Interviewer: What surface does the binder cover on this target, an M67 family metallopeptidase from Novosphingobium?

Designer: The face of one helix, partly hydrophobic and partly basic, along with nearby loops and strand residues. All structures and binding effects here are computed, not measured.

Interviewer: The target sequence is: MALFPPMLHNMGTRITVSRSALEALLAEAAGAHPLECCGLLWAGAGLDVARIEPCANVAENPADSFEIDPAALIAAHKAERAGEGRLAGYYHSHPNGRSGPSGRDRVQATGDGRQWAIVAGGAVTWWSDDPSGFTPLSYQTPSS

The starting design, a 69-residue minibinder that meets it with two helices, is: MSEEEEREEERERLEEELDEIEEEFEEILEKLQQIAKTQGIDPKALAKVLRELYRAVRKFLALLRRALR

A model of the two together, with the target as the first chain:
């Protein structure tokens, strides 16, 4: 199950991701290996994902699970309600190289429609947390 | 004011009420975490339960917000 250009998953809708956010995701995963990293995705500058915010992984077993520090989650949701940012969603890495959401990820999802970015094997896959489960998203990194 | 405009205003009002409820839950969770720290309660065990509660609350609110659409 290899991750390749987004057109293989969702040919209709593409999200826009800044190059710096994509590079930051890959760097965070590499630096945390063999532990899962996690954090927040923020929209802005006309992009669906403009930057990331790394967060502490407070899971009991961080090598095979993630839990974003609740203080960071609460602060992010408060900021969005106050109009101080647009929270696109969340990210985490799979050090074992499995692309896409795990069974544990599906149990943890709230169905809130936010994006999940998953970093595995030097690549990023993008997903929408829909009420019926995770829907794959295509993405592009605009040149400007 | 049309019936469609009245429904949209009611949806907006209900969304604002859900936002207020979410904020109240977040404030309660923050207070519980602080109380646990100051009372010397096992922070790992309580933190795990509070994180699970917060996730359940967020899931419940997401379902309610979707029902408003």
């Amino acid at each position: 199950m290899a991750l390749f250009p987004p057109m293989l998953h969702n040919m209709g809708t593409r999200i826009t991701v800044s190059r710096s956010a994509l590079e930051a995701l890959l760097a965070e995963a590499a630096g945390a290996h063999p532990l899962e990293c996690c954090g927040l995705l923020w929209a802005g500058a006309g992009l669906d994902v403009a930057r990331i915010e790394p967060c502490a992984n407070v899971a009991e077993n961080p090598a095979d699970s993630f839990e974003i520090d609740p203080a960071a989650l609460i602060a992010a949701h408060k900021a969005e309600r106050a109009g101080e940012g647009r929270l696109a969603g969340y990210y985490h890495s799979h050090p074992n190289g499995r692309s896409g959401p795990s069974g544990r990820d599906r149990v943890q999802a709230t169905g809130d429609g936010r994006q999940w970015a998953i970093v595995a094997g030097g690549a990023v896959t993008w997903w929408s947390d829909d009420p019926s489960g995770f829907t794959p998203l295509s993405y592009q990194t605009p040149s400007s | 004011m049309s019936e469609e405009e009245e429904r949209e205003e009611e949806r907006e009002r209900l969304e604002e009420e859900l936002d207020e409820i979410e904020e109240e839950f977040e404030e309660i969770l923050e207070k519980l975490q602080q109380i646990a720290k100051t009372q010397g309660i096992d922070p790992k065990a309580l933190a795990k339960v509070l994180r699970e509660l917060y996730r359940a609350v967020r899931k419940f609110l997401a379902l309610l917000r979707r029902a408003l659409r």

Each trial changes the baseline, the best design so far. Any binding penalty from E22->Q?

Designer: None; it's a predicted bonus, and it becomes the baseline. On the binder's first helix, E22 forms a salt bridge with target R81, while Q22 only grazes target H77 and R81. Binder Y54 gains packing against H77, but the contacts don't clearly explain the improvement.

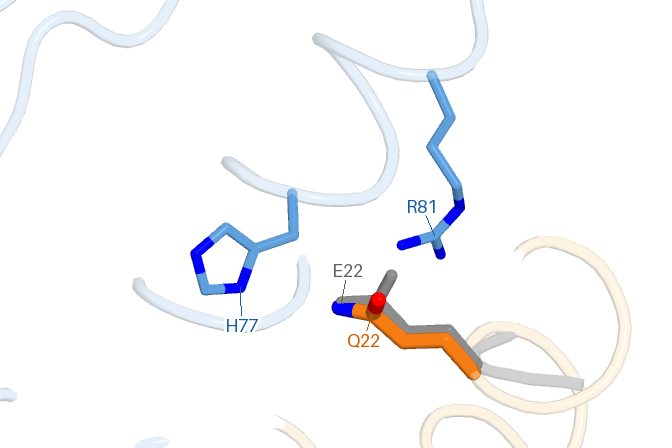
E22->Q beside target H77 and R81, with the old side chain gray, the new one orange and target residues blue. Dashes in these pictures mark polar contacts in a single prediction; the text follows the consensus of the predictions, so the two can differ.

Interviewer: How does R51->F change binding?

Designer: It boosts predicted binding and is kept. On the second helix, R51 lies against target V58, E67 and P70, pairing its charge with E67. F51 gives up that salt bridge and packs against target E67, I68, L73 and Q108. An aromatic ring probably suits this partly nonpolar patch better.

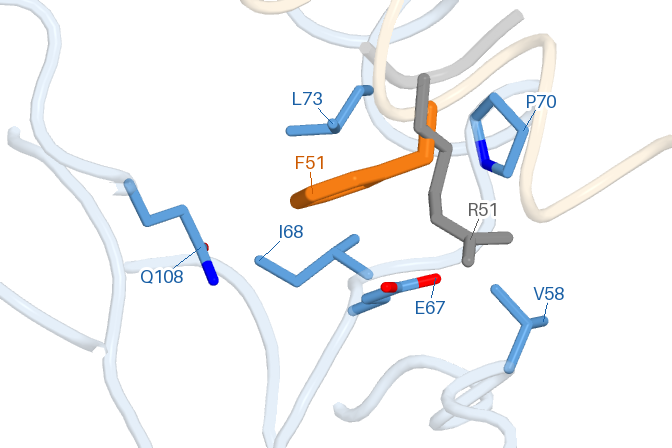
R51->F with target E67, I68, L73 and Q108.

Interviewer: Up, down or flat for K48->R/L50->I?

Designer: Up, in the prediction, so both carry forward. On the second helix, K48's salt bridge to target E67 gives way to R48 lying along target loop residues V58, A59 and E60. I50 touches target P70 as L50 does. The broader loop contact may help, though neither substitution is tested alone.

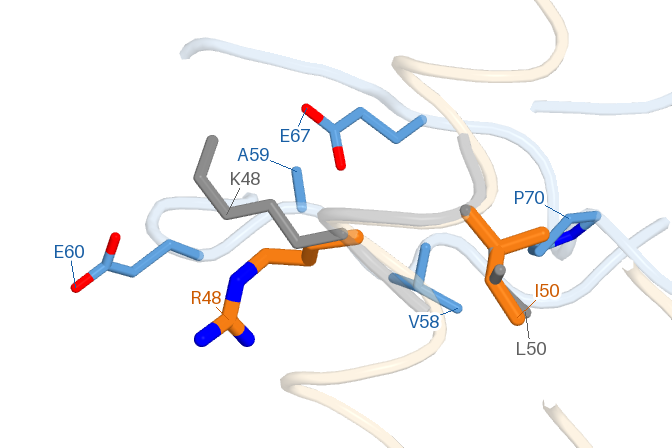
K48->R/L50->I with target V58, A59, E60, E67 and P70.

Interviewer: Should I expect Y54->K to leave binding intact, or change it?

Designer: Expect a change, much for the worse. Y54, on the second helix, rests on target L73, I74 and H77, and with lysine there is no reliable pose. A flexible, charged chain is probably a poor replacement for a ring on that largely hydrophobic surface.

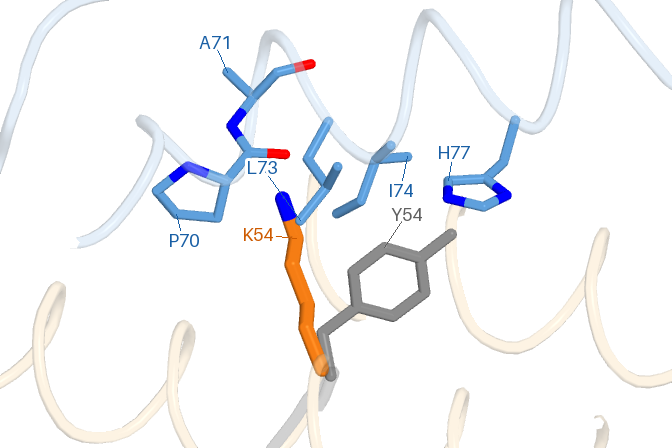
Y54->K laid onto the earlier design's pose, near target L73, I74 and H77.

Interviewer: Does E26->Q make the binder stick better?

Designer: No, predicted binding is far worse. E26, on the first helix, packs against target I74 and forms a salt bridge with R81. Glutamine is similar in shape but neutral, and the variant has no convincing placement, which suggests the charge matters.

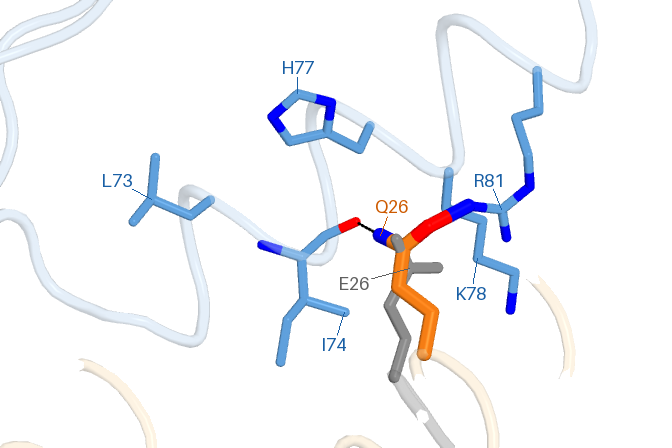
E26->Q with target I74, K78 and R81.

Interviewer: Does Q22->M/Q33->V carry a penalty?

Designer: Yes, a predicted penalty. Both lie on the first helix. M22 still brushes target R81 but no longer H77, and V33 loses Q33's light touch on target P70 and A71. Such faint contacts explain little, and the blame can't be divided.

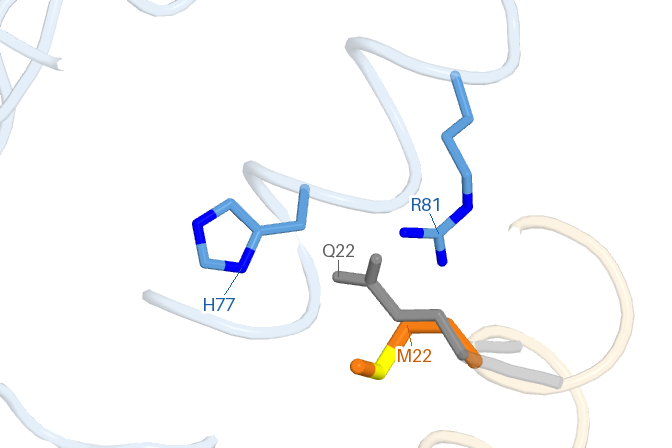
Q22->M with target H77 and R81.

Interviewer: Briefly, what does A47->G/R55->W do?

Designer: It erodes predicted binding. On the second helix, R55 packs against target Q108, whereas W55 reaches target L73, Y90, T110 and W116 and hydrogen-bonds to the Q108 backbone. But G47 loses most of alanine's contact with target V58 and P70, and glycine tends to destabilize helices. That cost may outweigh the new packing.

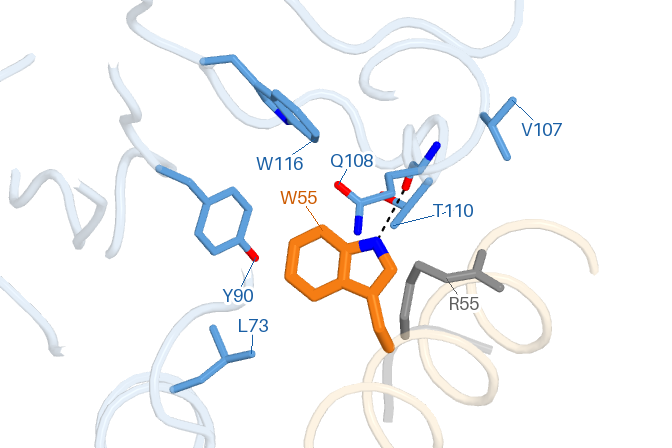
R55->W with target L73, Y90, Q108, T110 and W116.

Interviewer: Is E10->T/R55->W/R58->L/R66->N up, down or flat?

Designer: Up, as modelled, and all four enter the baseline. W55 makes those same broad contacts, now with binder A47 in place. Further along that helix, L58 keeps arginine's contact with target H77 but drops T110. N66 still touches target P131 and adds a hydrogen bond to the target's G111 backbone. Binder position 10 has no steady contact either way. Tryptophan is a plausible contributor, but the credit belongs to the set.

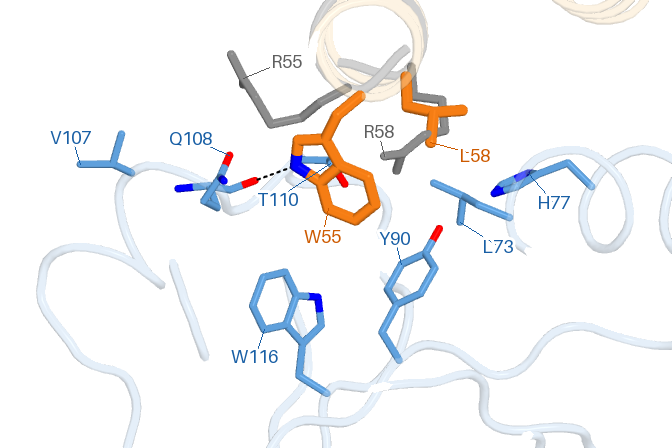
R55->W/R58->L with target L73, H77, Y90, Q108, T110 and W116.

Interviewer: Would A47->V/Y54->M/L58->H/N66->L leave binding intact?

Designer: No, the prediction changes sharply for the worse. No dependable pose emerges to compare with the baseline's second-helix contacts to target V58, P70, L73, I74, H77, G111 and P131. Losing the Y54 ring is a suspect, given the lysine result, but any of the four could contribute.

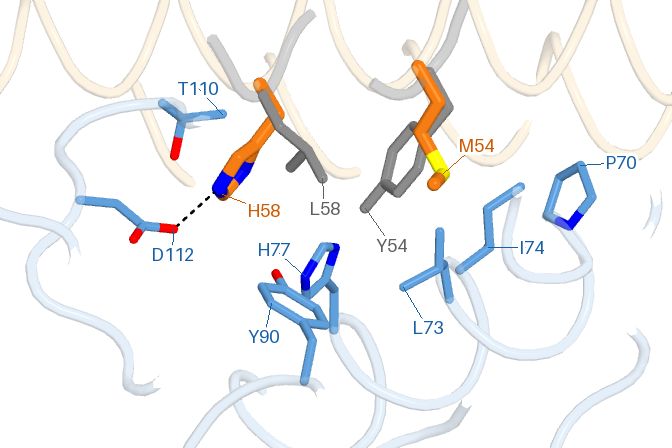
Y54->M/L58->H with target L73, I74, H77 and T110.

Interviewer: Does E26->K tighten binding?

Designer: No, it is predicted to weaken it greatly. K26 packs against target I74 and K78 just as E26 does, but the R81 salt bridge is gone and a positive charge now faces two basic residues. Together with the glutamine result, this points to a need for an acid.

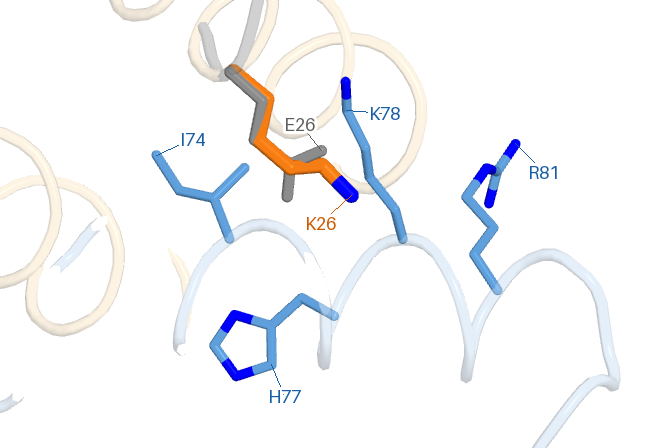
E26->K with target I74, K78 and R81.

Interviewer: Any penalty from D19->T?

Designer: None predicted, and no bonus either, so the baseline stands. Both side chains touch target R81 from the first helix. Binder E23 picks up a salt bridge to R81, perhaps compensating for the lost acid.

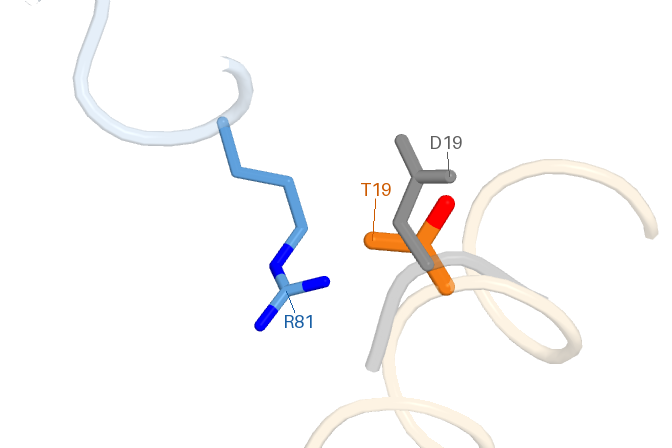
D19->T with target R81.

Interviewer: In short, what about D19->S/F51->L/W55->H/L58->F?

Designer: It erodes predicted binding severely. S19 loses target R81, and L51 loses target I68 and L73. H55 trades all of tryptophan's contacts for a hydrogen bond to target E67, while F58 stays on target H77. Shrinking two aromatic side chains together probably removes too much packing.

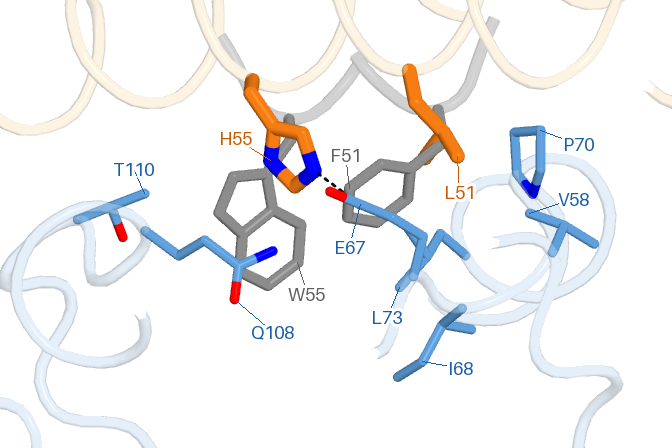
F51->L/W55->H with target E67, I68, P70, L73 and T110.

Interviewer: Up, down or flat for E23->A?

Designer: Flat, by prediction, so it isn't adopted. Glutamate and alanine both just skim target R81 from the first helix, so there seems little to lose.

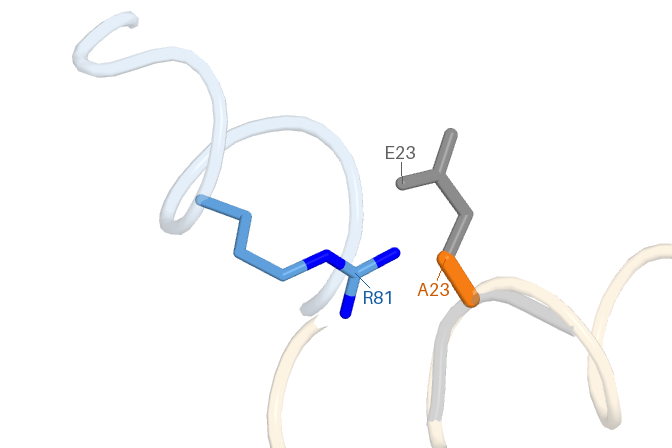
E23->A with target R81.

Interviewer: Should E30->L leave binding intact, or change it?

Designer: It is expected to leave it about intact, and the baseline is unchanged. Leucine replaces the first helix's salt bridge to target K78 with light contact on I74 and K78. Binder E26 then pairs with K78, which may cover the loss.

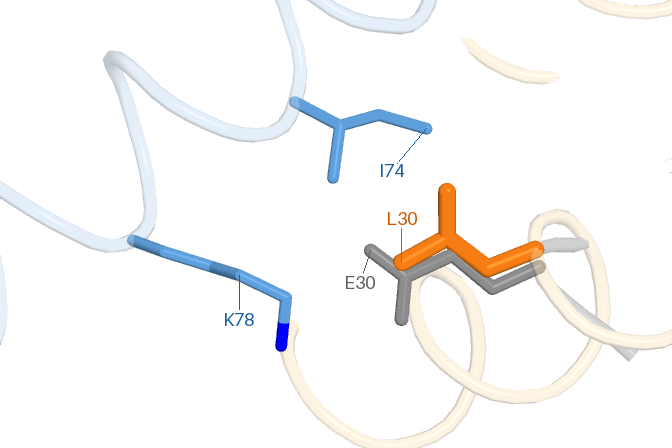
E30->L with target I74 and K78.

Interviewer: Does E52->R help the binder stick?

Designer: No, predicted binding stays roughly where it was, and E52 remains. On the second helix, E52 sits near the like-charged target E67, and arginine turns that into a salt bridge. The contacts don't explain why this brings no gain, though water often screens surface charges.

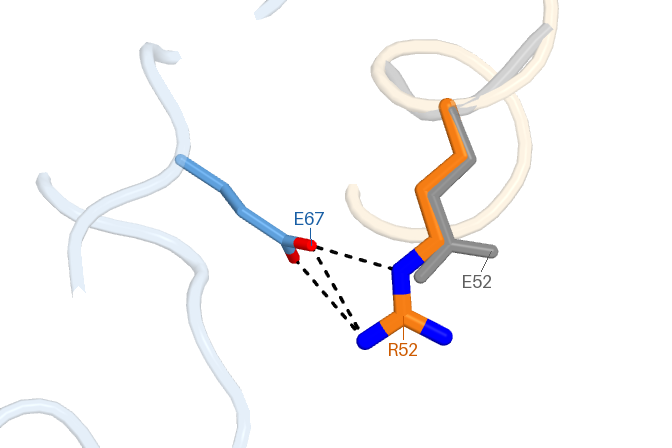
E52->R with target E67.

Interviewer: Is there a penalty for W55->V/A62->V?

Designer: Yes, the prediction shows one. V55 only brushes target Q108 and T110, giving up L73, Y90, W116 and the backbone hydrogen bond. V62 touches target T110 and D112 as alanine does, while binder N66 loses its contacts. The missing tryptophan is the likelier cause, though it isn't isolated.

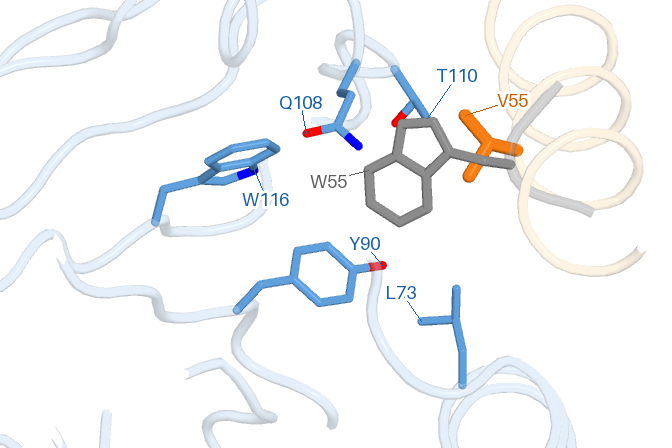
W55->V with target L73, Y90, Q108, T110 and W116.

Interviewer: What does E30->I/Y54->W/K59->A/A62->G do?

Designer: It erodes predicted binding heavily. I30 loses the salt bridge to target K78, while W54 keeps tyrosine's partners. On the second helix, binder A59 loses lysine's hydrogen bond to the target's V107 backbone, and both it and G62 merely graze target T110. A looser hold on that loop may matter, but tryptophan could also fit poorly.

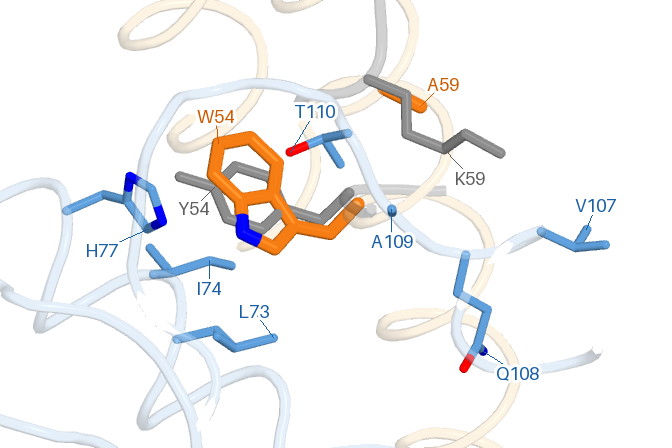
Y54->W/K59->A with target L73, I74, H77, V107 and T110.

Interviewer: Up, down or flat for F51->L alone?

Designer: Down, in the prediction. Leucine keeps target E67 and P70 but loses I68 and L73, and binder W55 loses target W116. Hydrophobicity alone seems insufficient here; the ring's reach probably counts too.

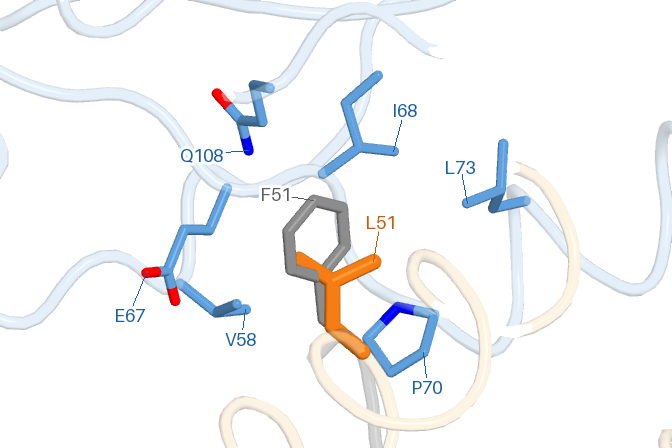
F51->L with target E67, I68, P70 and L73.

Interviewer: Which design comes out best?

Designer: The one carrying E10->T/E22->Q/K48->R/L50->I/R51->F/R55->W/R58->L/R66->N. It is predicted to bind far better than the start, with a confidently modelled interface.

Its sequence is: MSEEEEREETRERLEEELDEIQEEFEEILEKLQQIAKTQGIDPKALARVIFELYWAVLKFLALLRNALR

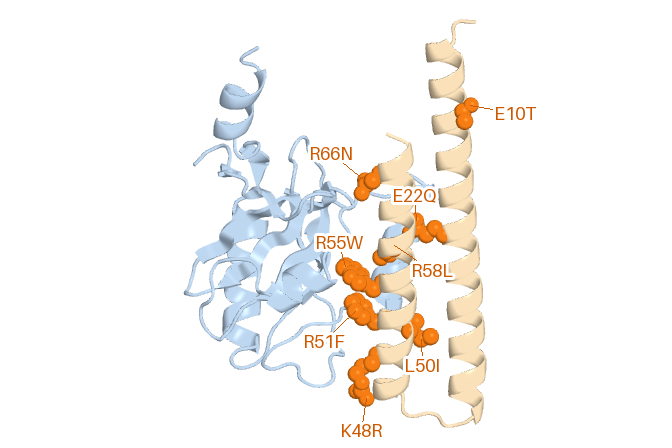
The final complex, with the target pale blue, the binder pale orange and side chains that differ from the start as orange spheres.

Interviewer: So what does this target want from a binder?

Designer: The predictions favor an aromatic cluster around target L73: binder F51 toward I68 and P70, Y54 against I74 and H77, and W55 reaching Y90 and W116. Beside it they favor an acid at binder position 26, facing target K78 and R81, and glutamine over glutamate at 22. Binder A47, R48, I50, L58, K59, A62 and N66 provide surrounding contacts, though their support comes only from combined substitutions.

Avoid neutralizing or reversing the binder's E26, shrinking its aromatics, or putting lysine at 54, and be wary of glycine in its second helix. Binder positions 19, 23, 30 and 52 each tolerate the single substitution tried, and an extra salt bridge is no guarantee of better predicted binding.